Binder substitutions against the CELSR3 laminin G-like domain

A phenylalanine on a loop stands out among the strands of this binding site. The target is a laminin G-like domain of human cadherin EGF LAG seven-pass G-type receptor 3 (CELSR3), and the binder is a helical miniprotein of 94 residues. All structures and binding outcomes here are computational estimates, not measurements.

Target sequence: PHHFRGNGTLSWNFGSDMAVSVPWYLGLAFRTRATQGVLMQVQAGPHSTLLCQLDRGLLSVTVTRGSGRASHLLLDQVTVSDGRWHDLRLELQEEPGGRRGHHVLMVSLDFSLFQDTMAVGSELQGLKVKQLHVGGLPPGSAEEAPQGLVGCIQGVWLGSTPSGSPALLPPSHRVNAEPGC

Starting binder sequence: SRARAALQAVRVANDILLEESDEAYHLIWLAAREERRRRGRGTAESLMRIVARVLLETDPRAREFLREARRRLRRLGPLGRGALRGIDRAERES

Modelled complex:
Amino acid sequence: PHHFRGNGTLSWNFGSDMAVSVPWYLGLAFRTRATQGVLMQVQAGPHSTLLCQLDRGLLSVTVTRGSGRASHLLLDQVTVSDGRWHDLRLELQEEPGGRRGHHVLMVSLDFSLFQDTMAVGSELQGLKVKQLHVGGLPPGSAEEAPQGLVGCIQGVWLGSTPSGSPALLPPSHRVNAEPGC
Amino acid sequence: SRARAALQAVRVANDILLEESDEAYHLIWLAAREERRRRGRGTAESLMRIVARVLLETDPRAREFLREARRRLRRLGPLGRGALRGIDRAERES
């Protein structure tokens, strides 16, 4: 685990070796008493992002596509700023029974005890994943950048299959994020 | 209530999994995902059965972890009963 104090970030740079697939899986566990804070951001393609953060103590997920179109989900079934560990999983999948290339993002919290989905369109398959940021966004973000997390994160992973043992490379860069919790 | 019991079971599960590997967390998530797909929202019993089953299959310390989980669940009184049944079922099946 790593401890974040509001101004920290763990970052991965993937070069050309990682692409968004369908299905695609992302996960982490976090612990915080703060009502706002960044959990993770994925930057893919020239202008696409997935941002997972806390908003008023609730899990918020936003996918912004290269077209500028955004999808937003607020998981309002449970407050997560309670000082306890929460397991977060995101799954990009084909829309069940839907058109080819239409995708949904499924958001699962606490071993799927709380779950919701949102449509995210058709533009994400195959985009090159450039960076992953955890706990905060790097300096130089826009003036309205989200608040960095005050809390702990562990178990960060990405994968293209639901089975097997996930592994994520060590972060490329660590700023104000201390080992331990 | 049933929702509150499930929440408490998840809290106990997360506490006992603090030192567990990312692999165990991942396998628990996979099984819970499949259970939700097939049978809907998890209960204290079904979630804790999954946690216990994965630990018993993957970690030689599983019975130590489950003993601690039982201790915490007993302190919850009636609210912990479903989760305790889940552990019992997993141990019978192992």

Each candidate is built on and compared with the current lead, initially the starting binder. Residues belong to the binder unless marked as the target's.

1. Problem: His26, on helix 2, touches target Trp157 and Pro166 and hydrogen-bonds to the backbone of target Pro162. What does His26Tyr do? Solution: Predicted binding is much weaker. Tyrosine adds a backbone hydrogen bond to target Thr161 but leaves target Pro166, while Arg11 and Arg36 lose polar contacts. The longer ring may shift the binder on the site.

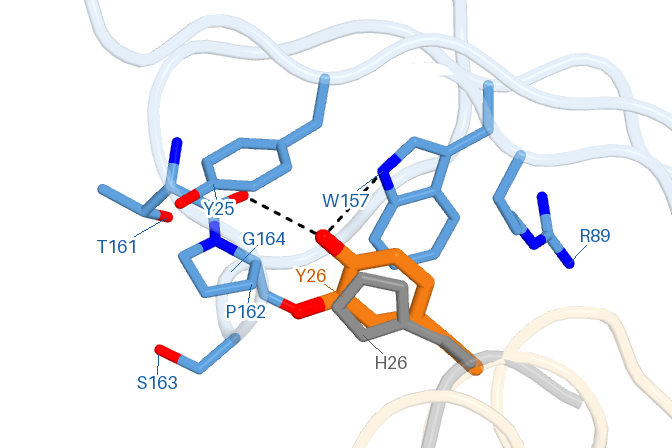
His26Tyr is shown near target Trp157, Thr161 and Pro162, with the old side chain gray, the new one orange and target residues blue. In every panel, a dashed line is a polar contact in that particular model; the description keeps to bonds found in a majority of the models.

2. Problem: Leu7, on helix 1, rests against target Phe114, and Arg36, on helix 2, hydrogen-bonds to the target backbone at Ser112 and Leu113. How does Leu7Arg/Arg36Lys fare? Solution: It ranks worse. Arg7 meets target Leu113 instead, and Lys36 hydrogen-bonds only to target Ser112. Lost hydrophobic packing or lysine's more limited hydrogen bonding could be responsible.

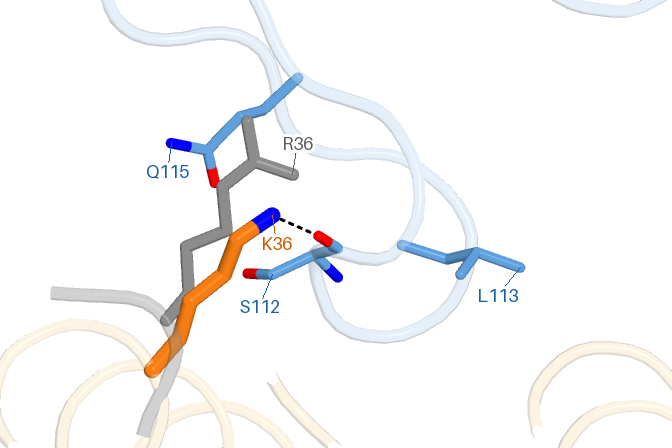
Arg36Lys is shown with target Ser112, Leu113 and Gln115.

3. Problem: Ile28, on helix 2, lies against target Phe111. What follows from Ile28Phe? Solution: The candidate ranks far worse, and no reliable bound arrangement emerges. Aromatic rings often pair well, but there is probably too little room for one here.

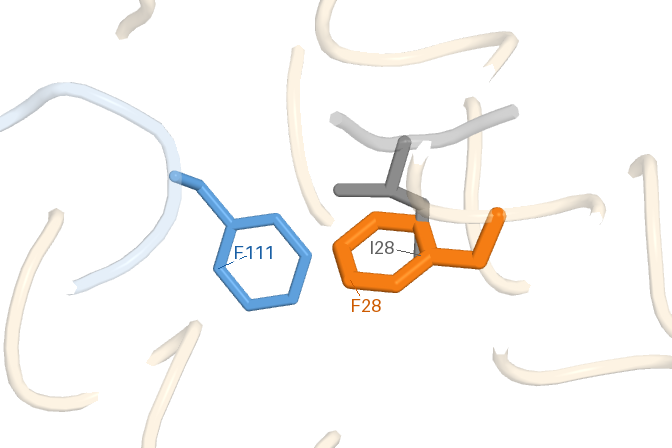
Ile28Phe is shown beside target Phe111.

4. Problem: Ala32, a turn further along helix 2, also touches target Phe111. How does Ala32Leu compare? Solution: Predicted binding is reduced. Leucine keeps that contact and Arg37 gains a salt bridge to target Glu91, but Ala6 and Arg36 lose contacts with target Leu113. The added bulk may prop the helices away from the target.

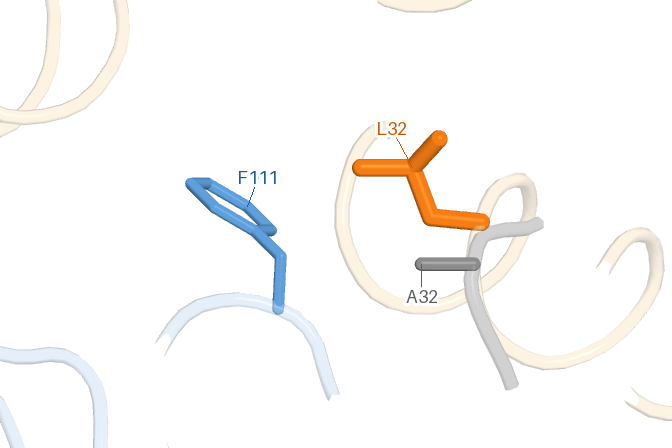
Ala32Leu is shown next to target Phe111.

5. Problem: Arg11, on helix 1, forms a salt bridge with target Asp82 and lies against target Arg84. Trp29, on helix 2, contacts target Tyr25, Arg89 and Trp157. What is the effect of Arg11Tyr/Trp29Ile? Solution: The pair is expected to reduce affinity greatly. Tyr11 replaces the salt bridge with a hydrogen bond, and Ile29 reaches neither target Tyr25 nor Trp157. Losing the broad indole ring is a plausible cause, though neither substitution is isolated.

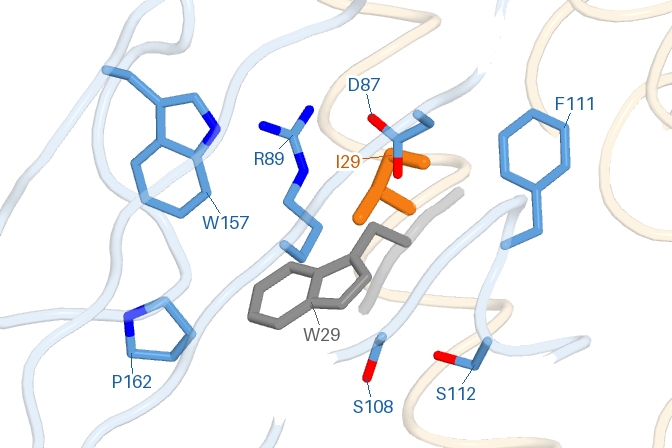
Trp29Ile is shown among target Asp87, Arg89, Phe111 and Trp157.

6. Problem: Ala6, on helix 1, touches target Leu113, while Glu23, on helix 2, has no lasting target contact. Where does Ala6Ser/Glu23Ala rank? Solution: It ranks worse. Ser6 still touches target Leu113, but Arg36 and Arg41 lose their hydrogen bonds to its backbone. A hydroxyl may suit this hydrophobic neighbor poorly, although removing the Glu23 charge could also matter.

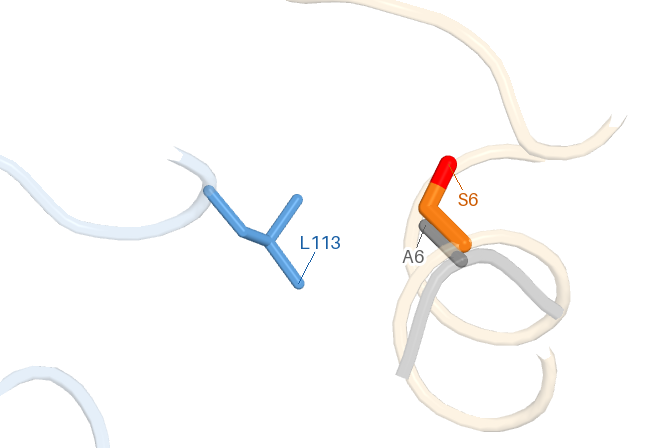
Ala6Ser is shown beside target Leu113.

7. Problem: Leu30, on helix 2, sits against target Pro162. What happens with Leu30Met? Solution: Predicted binding is weaker. Methionine touches the same proline, so the contacts offer no clear explanation.

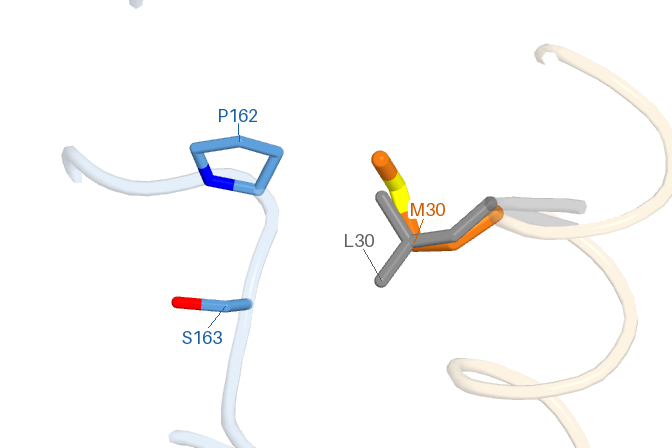
Leu30Met is shown with target Pro162 and Ser163.

8. Problem: Glu23 has no regular target partner, whereas Trp29 spans target Tyr25, Arg89 and Trp157. How does Glu23Thr/Trp29Val perform? Solution: Predicted binding is sharply reduced, and the binder cannot be placed with confidence. Both candidates that shrink Trp29 fare badly, suggesting that its ring matters, though each carries another substitution.

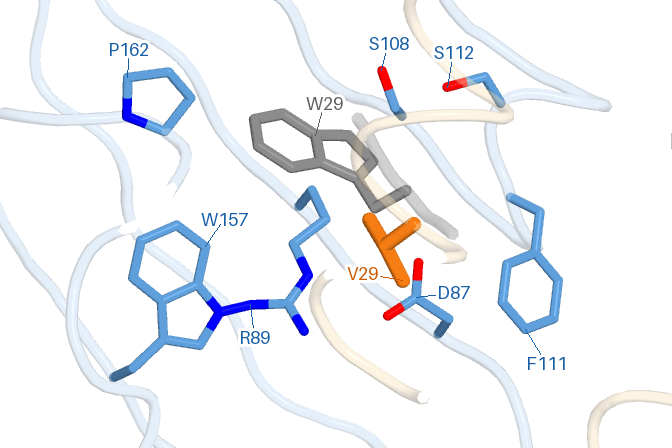
Trp29Val is shown near target Arg89, Phe111 and Trp157.

9. Problem: Arg36 lies along target Gln115 and hydrogen-bonds to the target backbone at Ser112 and Leu113. What does Arg36Val change? Solution: It is expected to reduce affinity. Valine touches only target Ser112, and those hydrogen bonds disappear. This stretch of backbone seems to favor a long hydrogen-bond donor.

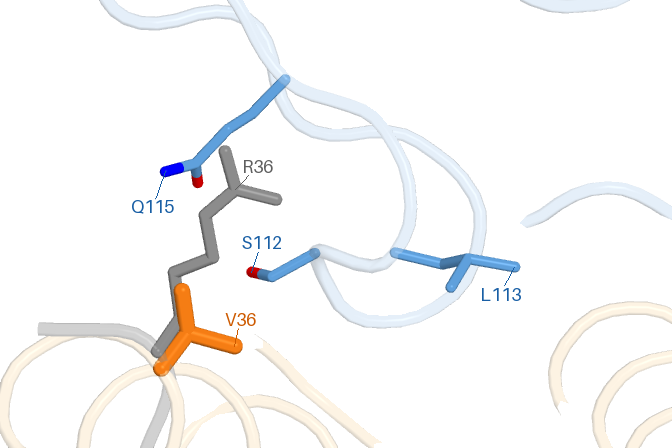
Arg36Val is shown alongside target Ser112, Leu113 and Gln115.

10. Problem: Val10, on helix 1, contacts target Asp110. How does Val10Lys fare? Solution: It ranks far worse, with no dependable model of the complex. Despite the nearby negative charge, fitting a long, charged side chain into this space probably costs more than a salt bridge could repay.

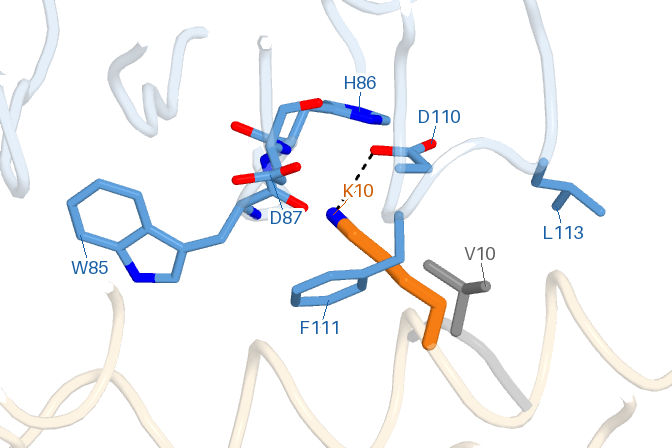
Val10Lys is shown among target Asp110, Phe111 and Leu113.

11. Problem: Leu18, on helix 1, leans on target Trp85. What results from Leu18Ala? Solution: Predicted binding is improved, and this becomes the current lead. Alanine still touches the tryptophan, and its backbone gains a hydrogen bond to target Gln154, although Arg11 loses its salt bridge to target Asp82. The smaller side chain may let the helix approach more closely.

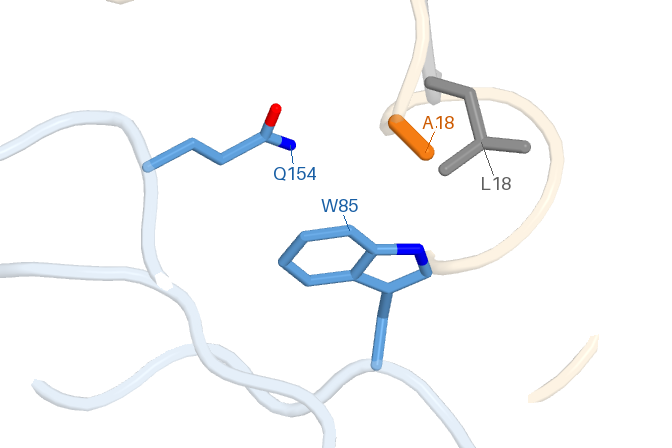
Leu18Ala is shown with target Trp85 and Gln154.

12. Problem: Ile28 contacts target Phe111 from helix 2. What does Ile28Val do? Solution: Predicted binding is much stronger, so Val28 joins Ala18 in the current lead. Valine keeps the contact, Leu47 also meets target Phe111, Asn14 reaches target His86, and Arg36 hydrogen-bonds to target Gln115. Trimming one carbon probably lets the target ring settle deeper, consistent with the result for bulky Phe28.

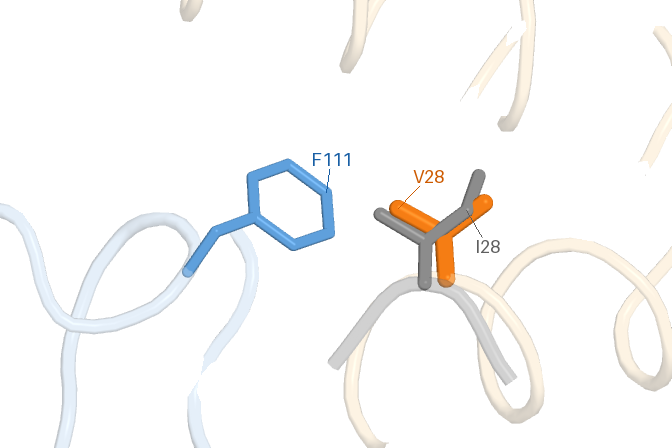
Ile28Val is shown next to target Phe111.

13. Problem: The binder's Tyr25, on helix 2, touches target Ala29, Asp87 and Phe111, while Asp59, in a loop, has no stable target contact. How does Tyr25Arg/Asp59Ser compare? Solution: It ranks better, and both substitutions enter the current lead. Arg25 keeps those neighbors and adds a salt bridge to target Asp87, despite lying near positive target Arg89. Ser59 remains unengaged. The new charge pair is the likeliest reason, but the two effects are not separated.

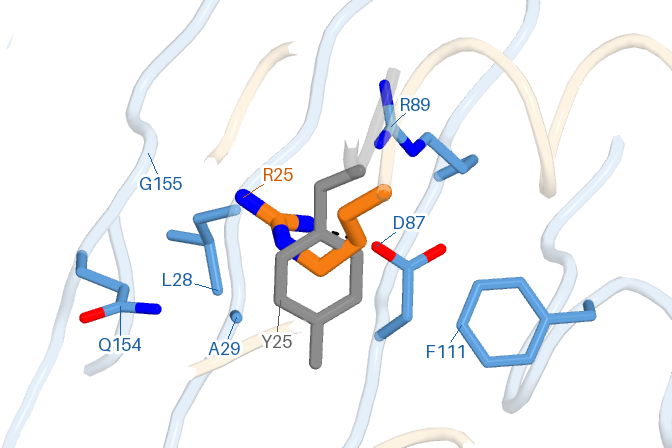
Tyr25Arg is shown among target Ala29, Asp87, Arg89 and Phe111.

14. Problem: Leu7 meets target Phe114, and Leu30 meets target Pro162. What is the effect of Leu7Ala/Leu30Phe? Solution: Predicted binding is essentially unchanged, and the current lead stays. Ala7 only grazes target Leu113, while Phe30 holds the proline contact. Both positions may tolerate these side chains, or opposing effects may cancel.

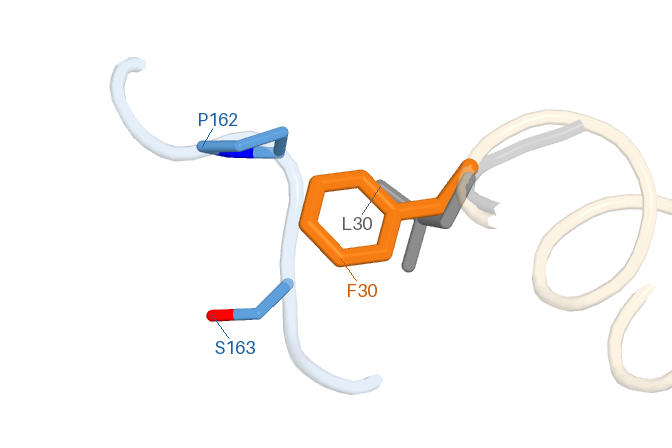
Leu30Phe is shown beside target Pro162 and Ser163.

15. Problem: On helix 1, Leu17 touches target Phe111, and Ala18 engages target Trp85 and Gln154. Where does Leu17Pro/Ala18Thr rank? Solution: It ranks far worse. Pro17 makes no lasting contact, Thr18 merely brushes target Gln154, and Asn14 leaves target His86 and Phe111. Proline lacks a backbone amide hydrogen and probably distorts the helix, though threonine may contribute.

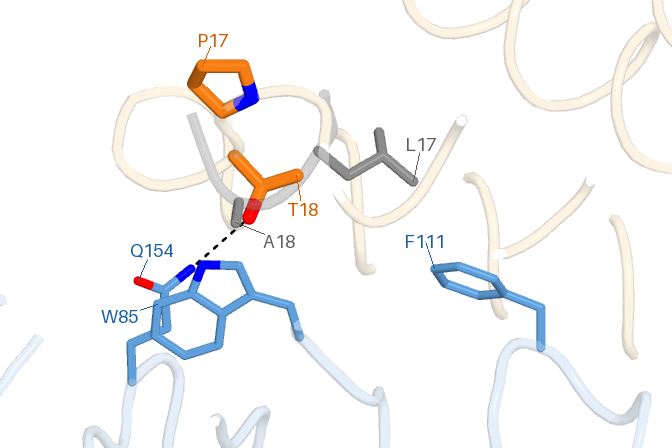
Leu17Pro/Ala18Thr is shown with target Trp85, Phe111 and Gln154.

16. Problem: Arg11 lies against target Arg84, placing like charges together. What happens with Arg11Gln? Solution: The candidate ranks about the same and is not carried forward. Glutamine keeps the contact without the repulsion, which suggests that the neighboring charges cost little, perhaps because water screens them.

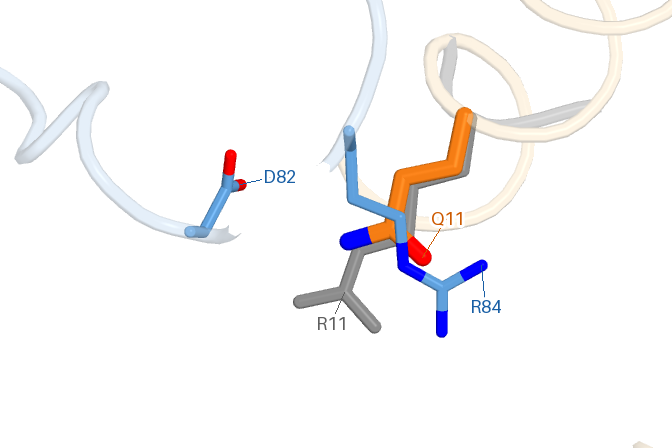
Arg11Gln is shown near target Asp82 and Arg84.

17. Problem: Leu30 rests on target Pro162. How does Leu30Ile fare? Solution: Predicted binding is about the same, so the current lead keeps leucine. Isoleucine makes the same contact, and its similar size and hydrophobicity apparently serve equally well.

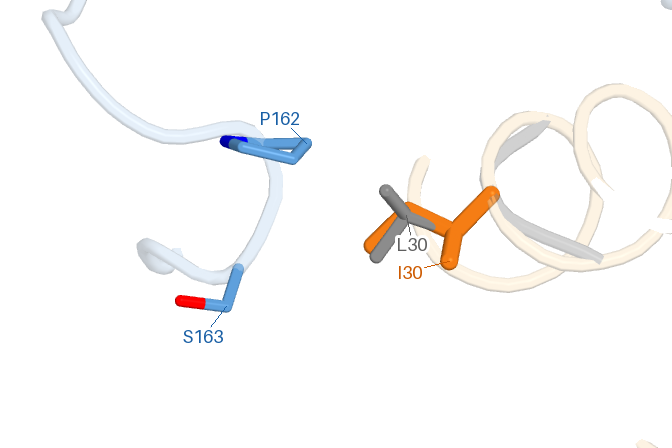
Leu30Ile is shown alongside target Pro162 and Ser163.

The best design overall is candidate 13, which carries Leu18Ala/Tyr25Arg/Ile28Val/Asp59Ser. It ranks far better than the starting binder, and its interface is predicted with confidence.

Final binder sequence: SRARAALQAVRVANDILAEESDEARHLVWLAAREERRRRGRGTAESLMRIVARVLLETSPRAREFLREARRRLRRLGPLGRGALRGIDRAERES

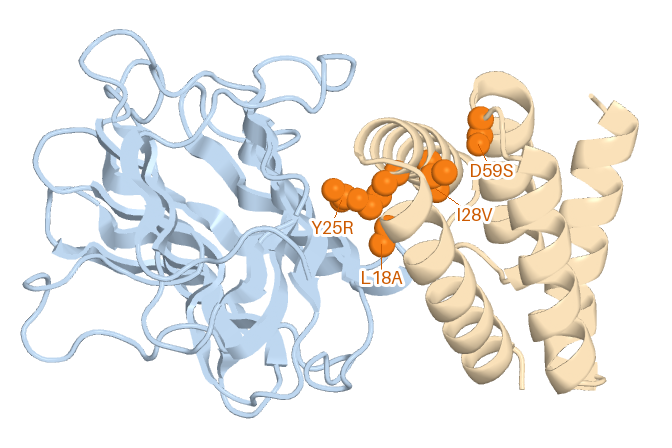
The whole final complex is shown with the target pale blue, the binder pale orange and the side chains that differ from the start as orange spheres.

Above all, the predictions favor a hydrophobic pocket with enough room for target Phe111. Asn14, Leu17, Arg25, Val28, Ala32 and Leu47 surround that ring, with small side chains preferred at positions 28 and 32. Alanine is likewise favored at position 18, against target Trp85, and Ala6 and Val10 provide compact nonpolar surfaces for target Leu113.

Around target Trp157 and Pro162, the predictions favor keeping His26 and, on the evidence of paired substitutions, Trp29. Position 30 accepts leucine or isoleucine more readily than methionine. Arginines supply much of the modelled polar interface: Arg25 pairs with target Asp87, Arg33 pairs with target Glu91, and Arg36 and Arg41 hydrogen-bond to the target backbone at Ser112 and Leu113. Position 11 takes either arginine or glutamine.

The predictions argue against crowding target Phe111, placing lysine at position 10 or tyrosine at 26, and shortening Arg36. Shrinking Trp29 and putting proline into helix 1 are probably best avoided as well.